Target: HEPN domain-containing protein (bacterial): MIPLVELDKIARARLEDAETLFAAGRFDGATYVCGYAVEVALKARICRTLNWPEFPSTGVEFQAYRSFQTHELDVLLRLSGQEPRVKENHFTLWNAVANWKAESRYNVIGTAQPGNSGAMIQATEALLAVL
Starting nanobody, numbered sequentially from its first residue: QVQLQESGGGLVQAGGSLRLSCAASGRTEYLLSTGWFRQAPGKEREFVAAISWIDGRTKYVDSVKGRFTISRDNSKNTVYLEMNSLKPEDTAVYYCGAGAALFSGLSREGKYKYWGQGTQVTVSS

The two are predicted to dock like this:
């Protein structure tokens, strides 16, 4: 189980990792890690919505919470209770991150373009402030 | 591998206007932001204004709000600082910095990896 306060720290750390990788010209890695900043922030929101002090982190811990064991950002957004608000009030921010998948770790090197990577990272910072 | 060239400084009377330019060249695809900082004699370098390249959001130090406007020309990789209603207190060397600073870090000097040489702005009373 991961405490809510640690989820907030992890989400910020992944965003800072993405910023650092971007500054070094490592756009594939920046985009990949940035998506986990969004995922972890959504998990923190789920904890707030459900009044959970912590989130499952192991296969055993997820046995009672299988729907929560996912990297699918759309699923996590729905489980967070924030989907209508985010898609109505922050649609552009969500669209900048919505297509991220954990499988991007297998993308051909050079797939992430600087403009798209930068836009995702900026949108992620703004999303973390409103989730 | 990024070069920044500042221009537009000079001597102007109080109440006057100047437009500073910061032209970026080289491998600018690694950049997200441009910031203007200034340093008066005997003082530390202070934040003036900054702009995010992609979303266009801006930050200003309170003392220049309403007088200074930062903008970016994407086609020229150039950032401008329009300085109006200049005061003797605005006298300083103005530096442009470029880096990958996100909006929350736009005012932080340490977020800017590349720097220009500085341009002198002198406002006489």
């Amino acid at each position: 189980m991961i405490p809510l306060v640690e989820l907030d720290k992890i989400a910020r750390a992944r965003l800072e990792d993405a910023e650092t990788l971007f500054a070094a010209g490592r756009f594939d890695g920046a985009t990949y890690v940035c998506g986990y900043a969004v995922e972890v922030a959504l998990k923190a929101r789920i904890c707030r919505t459900l009044n959970w002090p912590e989130f499952p982190s192991t296969g055993v811990e997820f046995q009672a919470y299988r729907s929560f064991q996912t990297h699918e950002l759309d699923v996590l957004l729905r489980l967070s209770g924030q989907e209508p608000r985010v898609k109505e009030n922050h649609f552009t921010l969500w669209n900048a991150v919505a297509n991220w998948k954990a499988e991007s770790r297998y993308n051909v090197i050079g797939t992430a373009q600087p403009g798209n990577s930068g836009a995702m990272i900026q949108a992620t910072e703004a999303l973390l402030a409103v989730l | 591998q990024v070069q920044l060239q500042e221009s537009g400084g000079g001597l102007v009377q109080a109440g006057g206007s100047l437009r500073l330019s910061c032209a970026a060249s080289g491998r600018t695809e690694y950049l997200l932001s441009t910031g203007w900082f200034r340093q008066a004699p005997g003082k530390e370098r202070e934040f003036v204004a900054a702009i995010s390249w992609i979303d266009g959001r801006t930050k200003y130090v309170d003392s220049v709000k309403g007088r200074f406007t930062i903008s970016r020309d994407n086609s020229k990789n150039t950032v401008y600082l329009e300085m109006n209603s200049l005061k003797p207190e605005d006298t300083a060397v103005y530096y442009c910095g470029a880096g990958a600073a996100l909006f929350s870090g736009l005012s932080r000097e340490g977020k800017y990896k590349y720097w220009g040489q500085g341009t002198q702005v002198t406002v006489s009373s």

Both the structures and the changes in binding described here are computed from predicted interfaces, not measured in a laboratory.

### Round 1: L102V with K111N

The swaps L102V and K111N, both in CDR3, are together predicted to destabilize the complex severely. In the parent sequence, L102 packs against L15, E19, I121 and E125 of the target, and its backbone hydrogen-bonds to E19. K111 forms a salt bridge with that same E19. With both swaps in place, the model no longer settles on a trustworthy arrangement. Asparagine carries no charge, so losing the salt bridge probably matters, but this pair cannot show how much the smaller valine contributes. The starting nanobody remains the parent sequence.

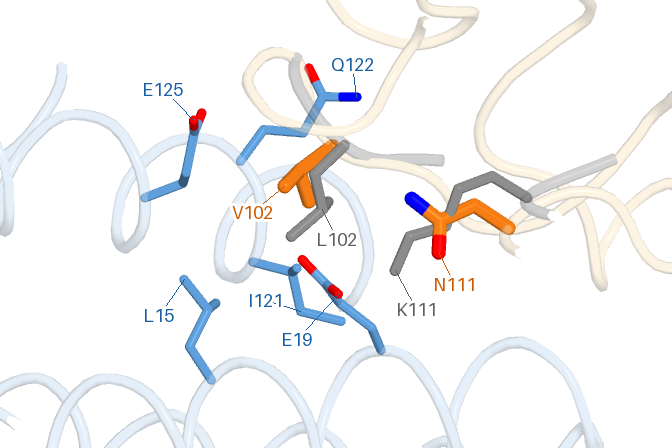
L102V and K111N in the binder, old side chains gray and new ones orange, with target residues L15, E19, I121, Q122 and E125 in blue. Only one of the repeated predictions is pictured each time, with dashes for its possible hydrogen bonds; the description keeps to bonds found in a majority of the models.

### Round 2: K111Y

K111Y is tried alone, and it too ranks far worse. The position is the CDR3 lysine whose positive charge pairs with the target's E19. Tyrosine is large and can form hydrogen bonds, but it has no positive charge to offer a glutamate. The model finds no reliable pose for the variant, which suggests that charge at 111 matters more than bulk. Because nothing else changes, the loss belongs to this position. The parent sequence stays as it was.

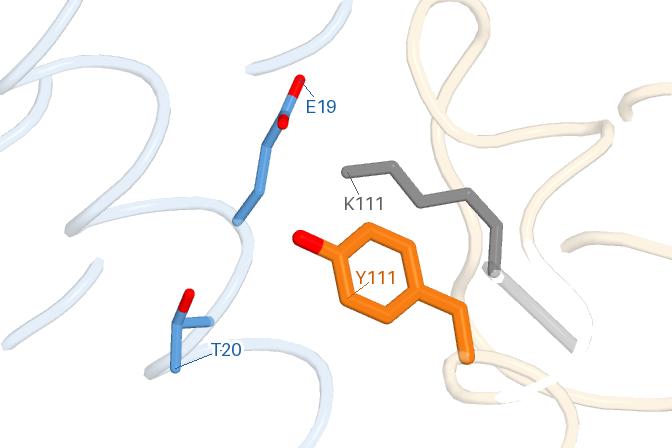
K111Y in the binder, with target residues E19 and T20.

### Round 3: L102F with F103Q

Swapping L102F and F103Q, neighbors in CDR3, makes the modelled interface deteriorate drastically. L102 is the leucine packed among L15, E19, I121 and E125 of the target, while F103 contributes a hydrogen bond from its backbone to E125. Once again no dependable pose emerges. Phenylalanine is bulkier than leucine and may not fit the space that leucine fills. The F103 contact comes from the backbone, so glutamine could in principle keep it, yet the paired swaps leave the blame unassigned. The parent sequence does not change.

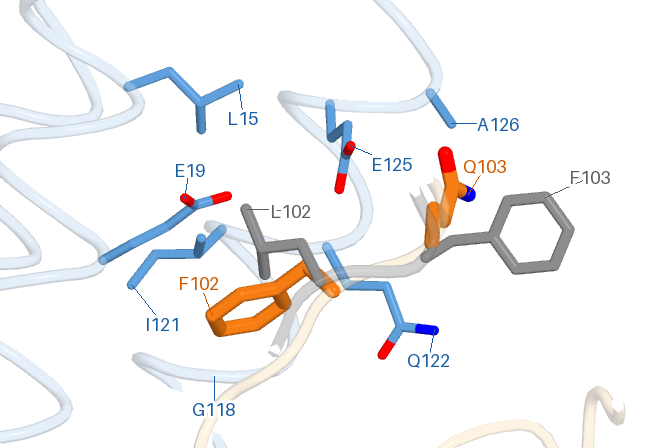
L102F and F103Q in the binder, with target residues L15, E19, G118, I121, Q122, E125 and A126.

### Round 4: D55N with R57N

With D55N and R57N, both in CDR2, predicted binding is essentially unchanged. D55 reaches the target through its backbone, which hydrogen-bonds to Q122, and N55 keeps that bond. R57 makes only slight contact with the target's Q122 and E125, and N57 has no lasting contact at all. The likely reason for the flat result is that neither side chain is doing much in this parent sequence. With no gain to justify them, the swaps are not carried forward.

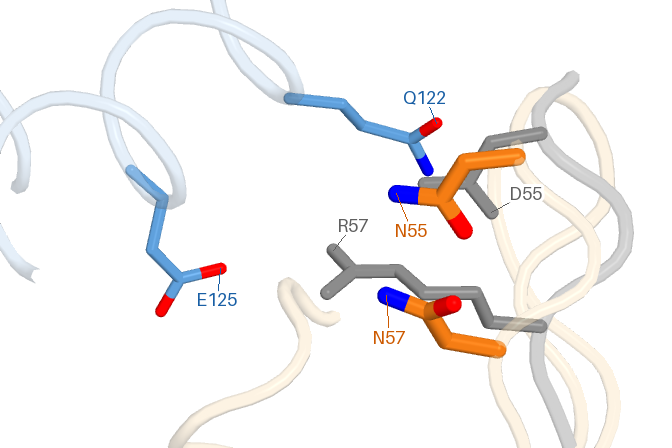
D55N and R57N in the binder, with target residues Q122 and E125.

### Round 5: L32I

L32I, in CDR1, is predicted to weaken binding. The parent's leucine packs on the target's F22. Isoleucine keeps that contact and adds Q122, while elsewhere A100 comes to rest on F22 and S104 gains a hydrogen bond to R12. On contacts alone this looks like an improvement, so the contacts do not explain the result. It is a useful caution that a longer list of touches need not mean a better interface. The parent sequence still has L32.

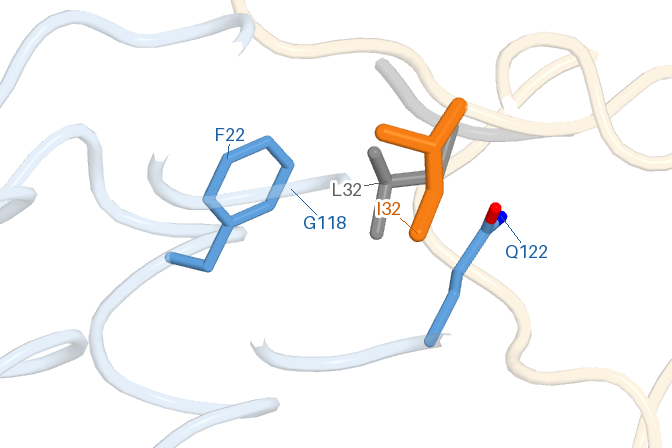
L32I in the binder, with target residues F22, G118 and Q122.

### Round 6: I54Y

The modelled interaction gets stronger with I54Y, a single swap in CDR2. I54 packs on G118 and A119, on a helix of the target. Y54 keeps both, extends to G115 and Q122, and adds a backbone hydrogen bond to Q122. D55 now packs on Q122 and S104 bonds to R12, although L102 loses its contact with I121. Tyrosine's large aromatic ring probably suits this glycine-rich surface, where the target offers little side-chain bulk of its own. Y54 joins the parent sequence.

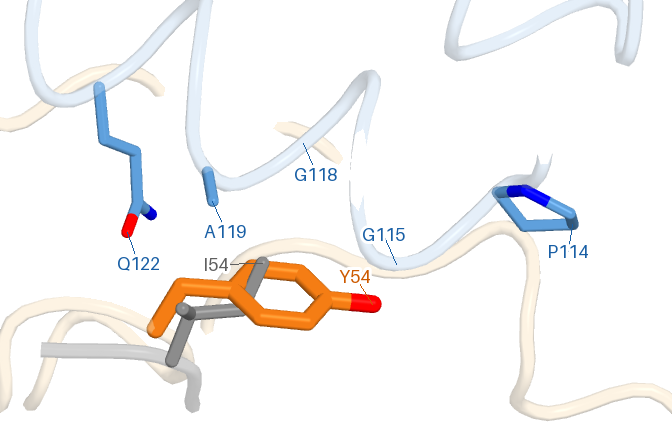
I54Y in the binder, with target residues P114, G115, G118, A119 and Q122.

### Round 7: L31I with S52H

L31I in CDR1 and S52H in CDR2 leave the ranking about where it was. L31 only grazes the target's F22, and I31 loses even that. S52 sits lightly against Q122, whereas H52 packs on it properly. A small loss and a small gain may simply offset each other, though the pair cannot prove it. Neither swap is kept, and the parent sequence continues with L31, S52 and Y54.

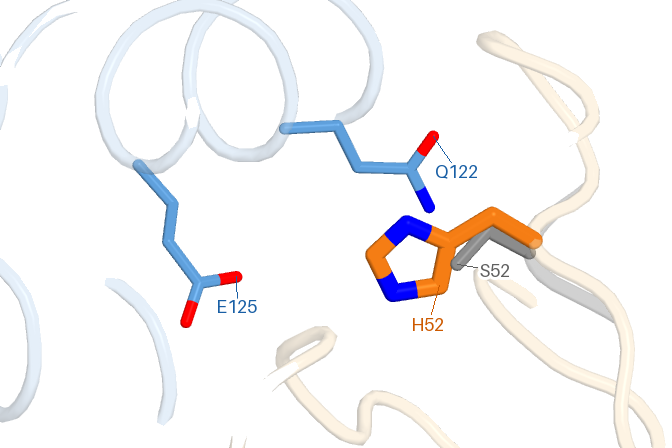
S52H in the binder, with target residues Q122 and E125.

### Round 8: Y30R with S52E

Y30R in CDR1 and S52E in CDR2 rank better together than the parent sequence. Y30 packs on the target's G25 and F27; R30 gives up F27 and packs on A24 and G25 instead. E52 packs on Q122, where S52 hardly made contact, but it also lies close to E125, which has the same negative charge. That proximity would normally count against the swap, so the contacts do not fully explain the gain or show which swap supplies it. Both R30 and E52 enter the parent sequence.

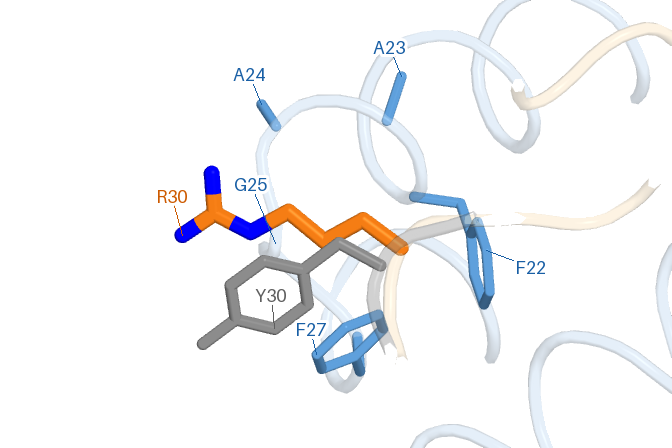
Y30R in the binder, with target residues F22, A23, A24, G25 and F27.

### Round 9: A100R with L102I

A100R and L102I, both in CDR3, are predicted to destabilize the complex by a wide margin. A100 is a small residue packed on the target's A23. L102 packs on L15, E19 and E125 and holds E19 through its backbone. The variant yields no pose worth trusting. A long, charged arginine is probably hard to accommodate where alanine sits, but isoleucine arrives at the same time and may share the fault. The parent sequence keeps A100 and L102.

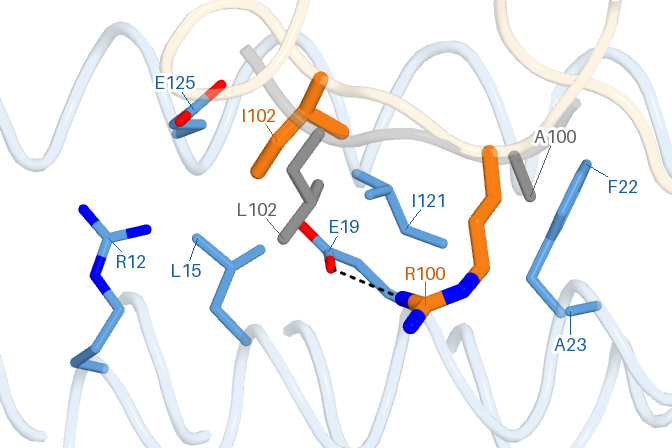
A100R and L102I in the binder, with target residues R12, L15, E19, F22, A23, I121 and E125.

### Round 10: Y54N

Y54N, in CDR2, causes the modelled interface to deteriorate badly. N54 still packs on the target's A119 and Q122, keeps the backbone hydrogen bond to Q122, and adds one from its side chain. L102 also regains I121. Against this, the packing on G115 and G118 disappears, as does D55's backbone bond to Q122. A small polar side chain seems a poor replacement for an aromatic ring here, even with an extra hydrogen bond. Y54 stays in the parent sequence.

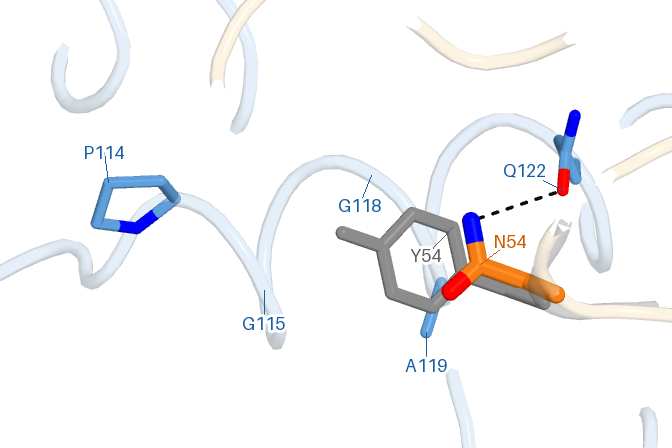
Y54N in the binder, with target residues P114, G115, G118, A119 and Q122.

### Round 11: L32M with R57V

The combination of L32M in CDR1 and R57V in CDR2 is predicted to weaken binding greatly. In the current parent sequence, L32 packs on F22, G118 and Q122 of the target and hydrogen-bonds to Q122 through its backbone. R57 now forms a salt bridge with E125 and packs on A126. No convincing pose survives the swaps. Valine cannot replace arginine's charge, which may be part of the problem, but the effect of methionine is not separated out. Neither swap is retained.

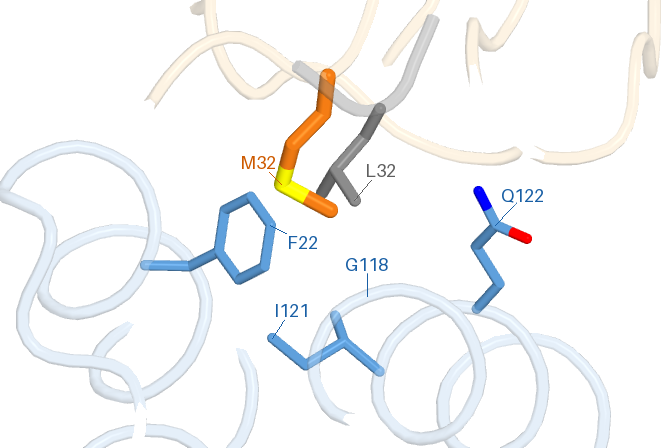
L32M in the binder, with target residues F22, G118, I121 and Q122.

### Round 12: E29I with L32T

E29I and L32T, both in CDR1, rank far worse than the parent sequence. E29 packs on the target's F27 and P114, and L32 on F22, G118 and Q122, with its backbone bonded to Q122. The model cannot place the variant with any confidence, so there are no new contacts to compare. Isoleucine might have been expected to suit F27 and P114, and the contacts give no clear reason for the failure. The parent sequence carries on with E29 and L32.

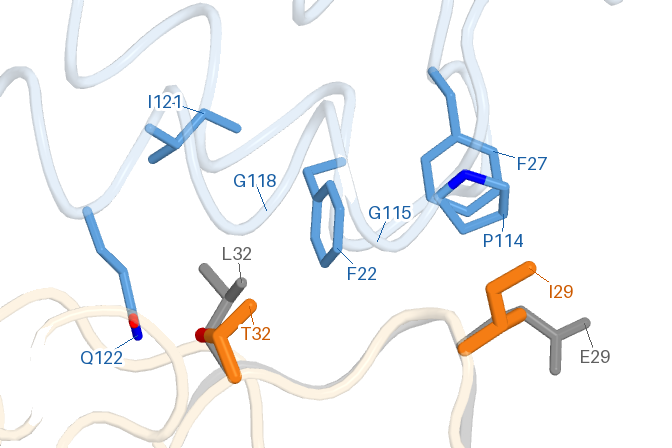
E29I and L32T in the binder, laid onto the parent's pose, with target residues F22, F27, P114, G115, G118, I121 and Q122.

### Round 13: E52K

For E52K, in CDR2, the modelled interaction becomes much weaker. Simple charge reasoning points the other way: E52 lies near the target's E125, like beside like, and lysine removes that clash. K52 even keeps the packing on Q122. The only recorded loss is R57's packing on A126, which seems too small to account for such a large drop. The contacts leave this result largely unexplained, and E52 remains in the parent sequence.

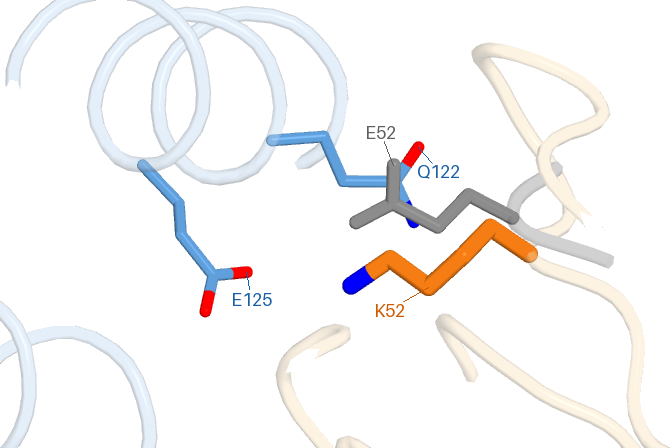
E52K in the binder, with target residues Q122 and E125.

### Round 14: L31R

L31R, in CDR1, is predicted to destabilize the complex strongly. L31 lies at the edge of the interface and merely brushes the target's F22, so a swap here might look harmless. Yet the variant has no pose the model can stand behind. A long, positively charged side chain is probably unwelcome beside an aromatic residue with no charge to pair with it. The parent sequence keeps its leucine.

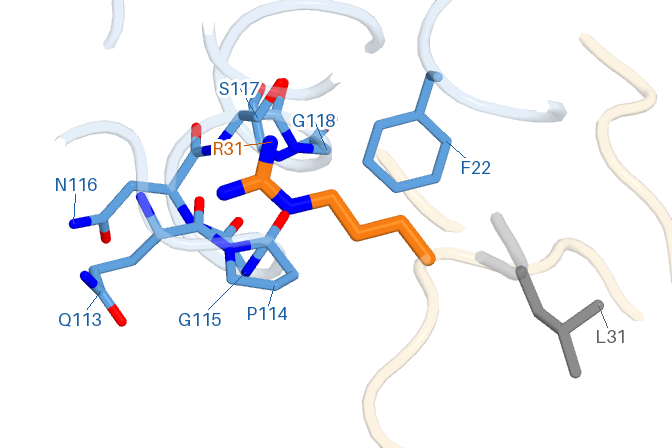
L31R in the binder, laid onto the parent's pose, with target residues F22, Q113, P114, G115, N116, S117, G118 and A119.

### Round 15: L32S with D55T

L32S in CDR1 and D55T in CDR2 are together predicted to strengthen binding. S32 gives up packing on the target's G118 but keeps F22 and the backbone hydrogen bond to Q122, and its side chain adds another bond to Q122. T55 retains its own backbone bond to Q122 and now packs on that residue too. Elsewhere, R30 reaches A23, A100 reaches F22 and L102 reaches E16. Small hydroxyl side chains plausibly suit polar Q122, though the two swaps' shares cannot be separated. S32 and T55 become part of the parent sequence.

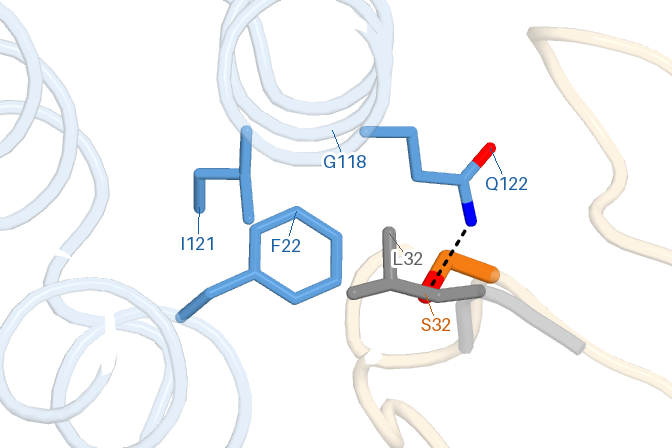
L32S in the binder, with target residues F22, G118, I121 and Q122.

### Round 16: A100L

A100L, in CDR3, ranks far worse. L100 holds on to the target's F22 and A23 and adds E19, so locally it makes more contact than alanine. The cost appears in CDR1, where E29 loses F27 and R30 loses both A23 and A24. The larger side chain may be crowding the interface and pushing that loop away. A100 stays in the parent sequence.

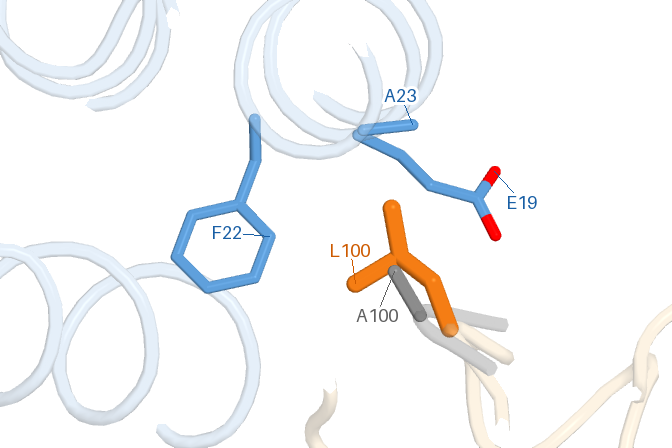
A100L in the binder, with target residues E19, F22 and A23.

### Round 17: Y54I

Y54I returns this CDR2 position to its original residue, and the modelled interface deteriorates sharply. I54 still packs on the target's G118, A119 and Q122 and keeps the backbone bond to Q122; only G115 is lost. Isoleucine lacks tyrosine's aromatic reach, which fits the direction of the change, but one lost contact hardly explains its size. The parent sequence retains Y54.

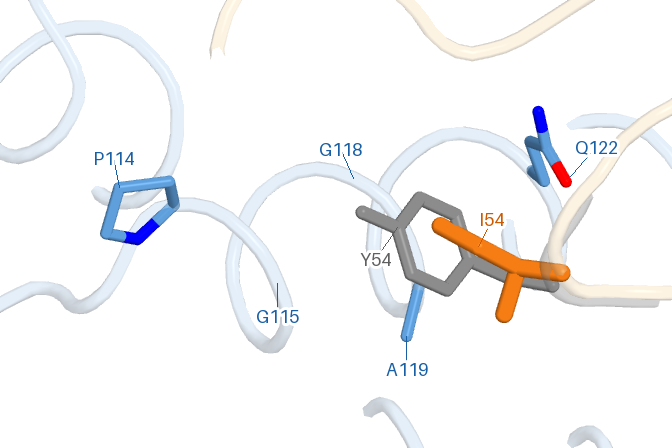
Y54I in the binder, with target residues P114, G115, G118, A119 and Q122.

### Round 18: S32L with E52G

S32L in CDR1 and E52G in CDR2 are together predicted to weaken binding. L32 regains packing on the target's G118 but loses the side-chain hydrogen bond to Q122, and G52 scarcely meets Q122. W53 gains a backbone bond to Q122, while R57 loses its salt bridge with E125, R30 loses A23 and A100 loses F22. Glycine has no side chain to pack with, a likely handicap, but the two effects remain entangled. The swaps are dropped.

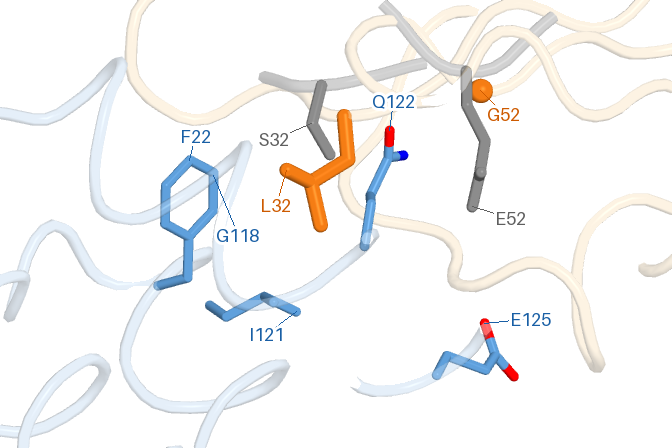
S32L and E52G in the binder, with target residues F22, G118, I121, Q122 and E125.

### The best design

The best design is the parent sequence set in round 15, carrying Y30R, L32S, S52E, I54Y and D55T. It ranks far better than the starting nanobody.

Best nanobody: QVQLQESGGGLVQAGGSLRLSCAASGRTERLSSTGWFRQAPGKEREFVAAIEWYTGRTKYVDSVKGRFTISRDNSKNTVYLEMNSLKPEDTAVYYCGAGAALFSGLSREGKYKYWGQGTQVTVSS

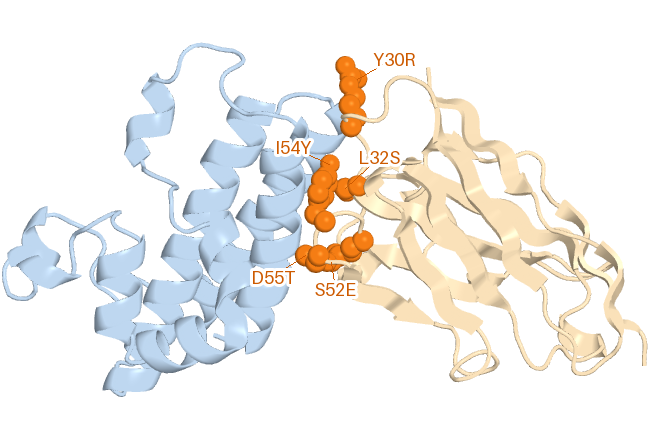
The whole complex, target pale blue and binder pale orange, with the side chains that differ from the start shown as orange spheres.

### What this target wants from a binder

The predictions favor a large aromatic residue at binder position 54, lying over the target's G115, G118 and A119. Tyrosine outranks isoleucine in both directions, and asparagine fails despite an added hydrogen bond. They also favor a positive charge at 111 to pair with the target's E19, since tyrosine alone fails there.

Position 100 calls for a small side chain against F22 and A23: leucine alone is harmful, and arginine fails in company. Leucine at 102 looks important among L15, E16, E19 and E125, but valine, phenylalanine and isoleucine were each tried alongside another swap, so that lesson is less certain.

Around Q122, small hydroxyl residues at 32 and 55 are favored as a pair. Isoleucine at 32 is worse than leucine, and threonine there failed beside E29I, so a hydroxyl group alone is no guarantee. Glutamate at 52 is favored over lysine, against simple charge logic, while its gain over serine came together with R30. Arginine at 57 is worth keeping for its salt bridge with E125, although its value was never isolated.

The predictions advise against arginine at 31, bulk at 100 and the loss of charge at 111. They also advise against judging a swap by its contacts alone, since several variants kept or gained contacts and still ranked worse.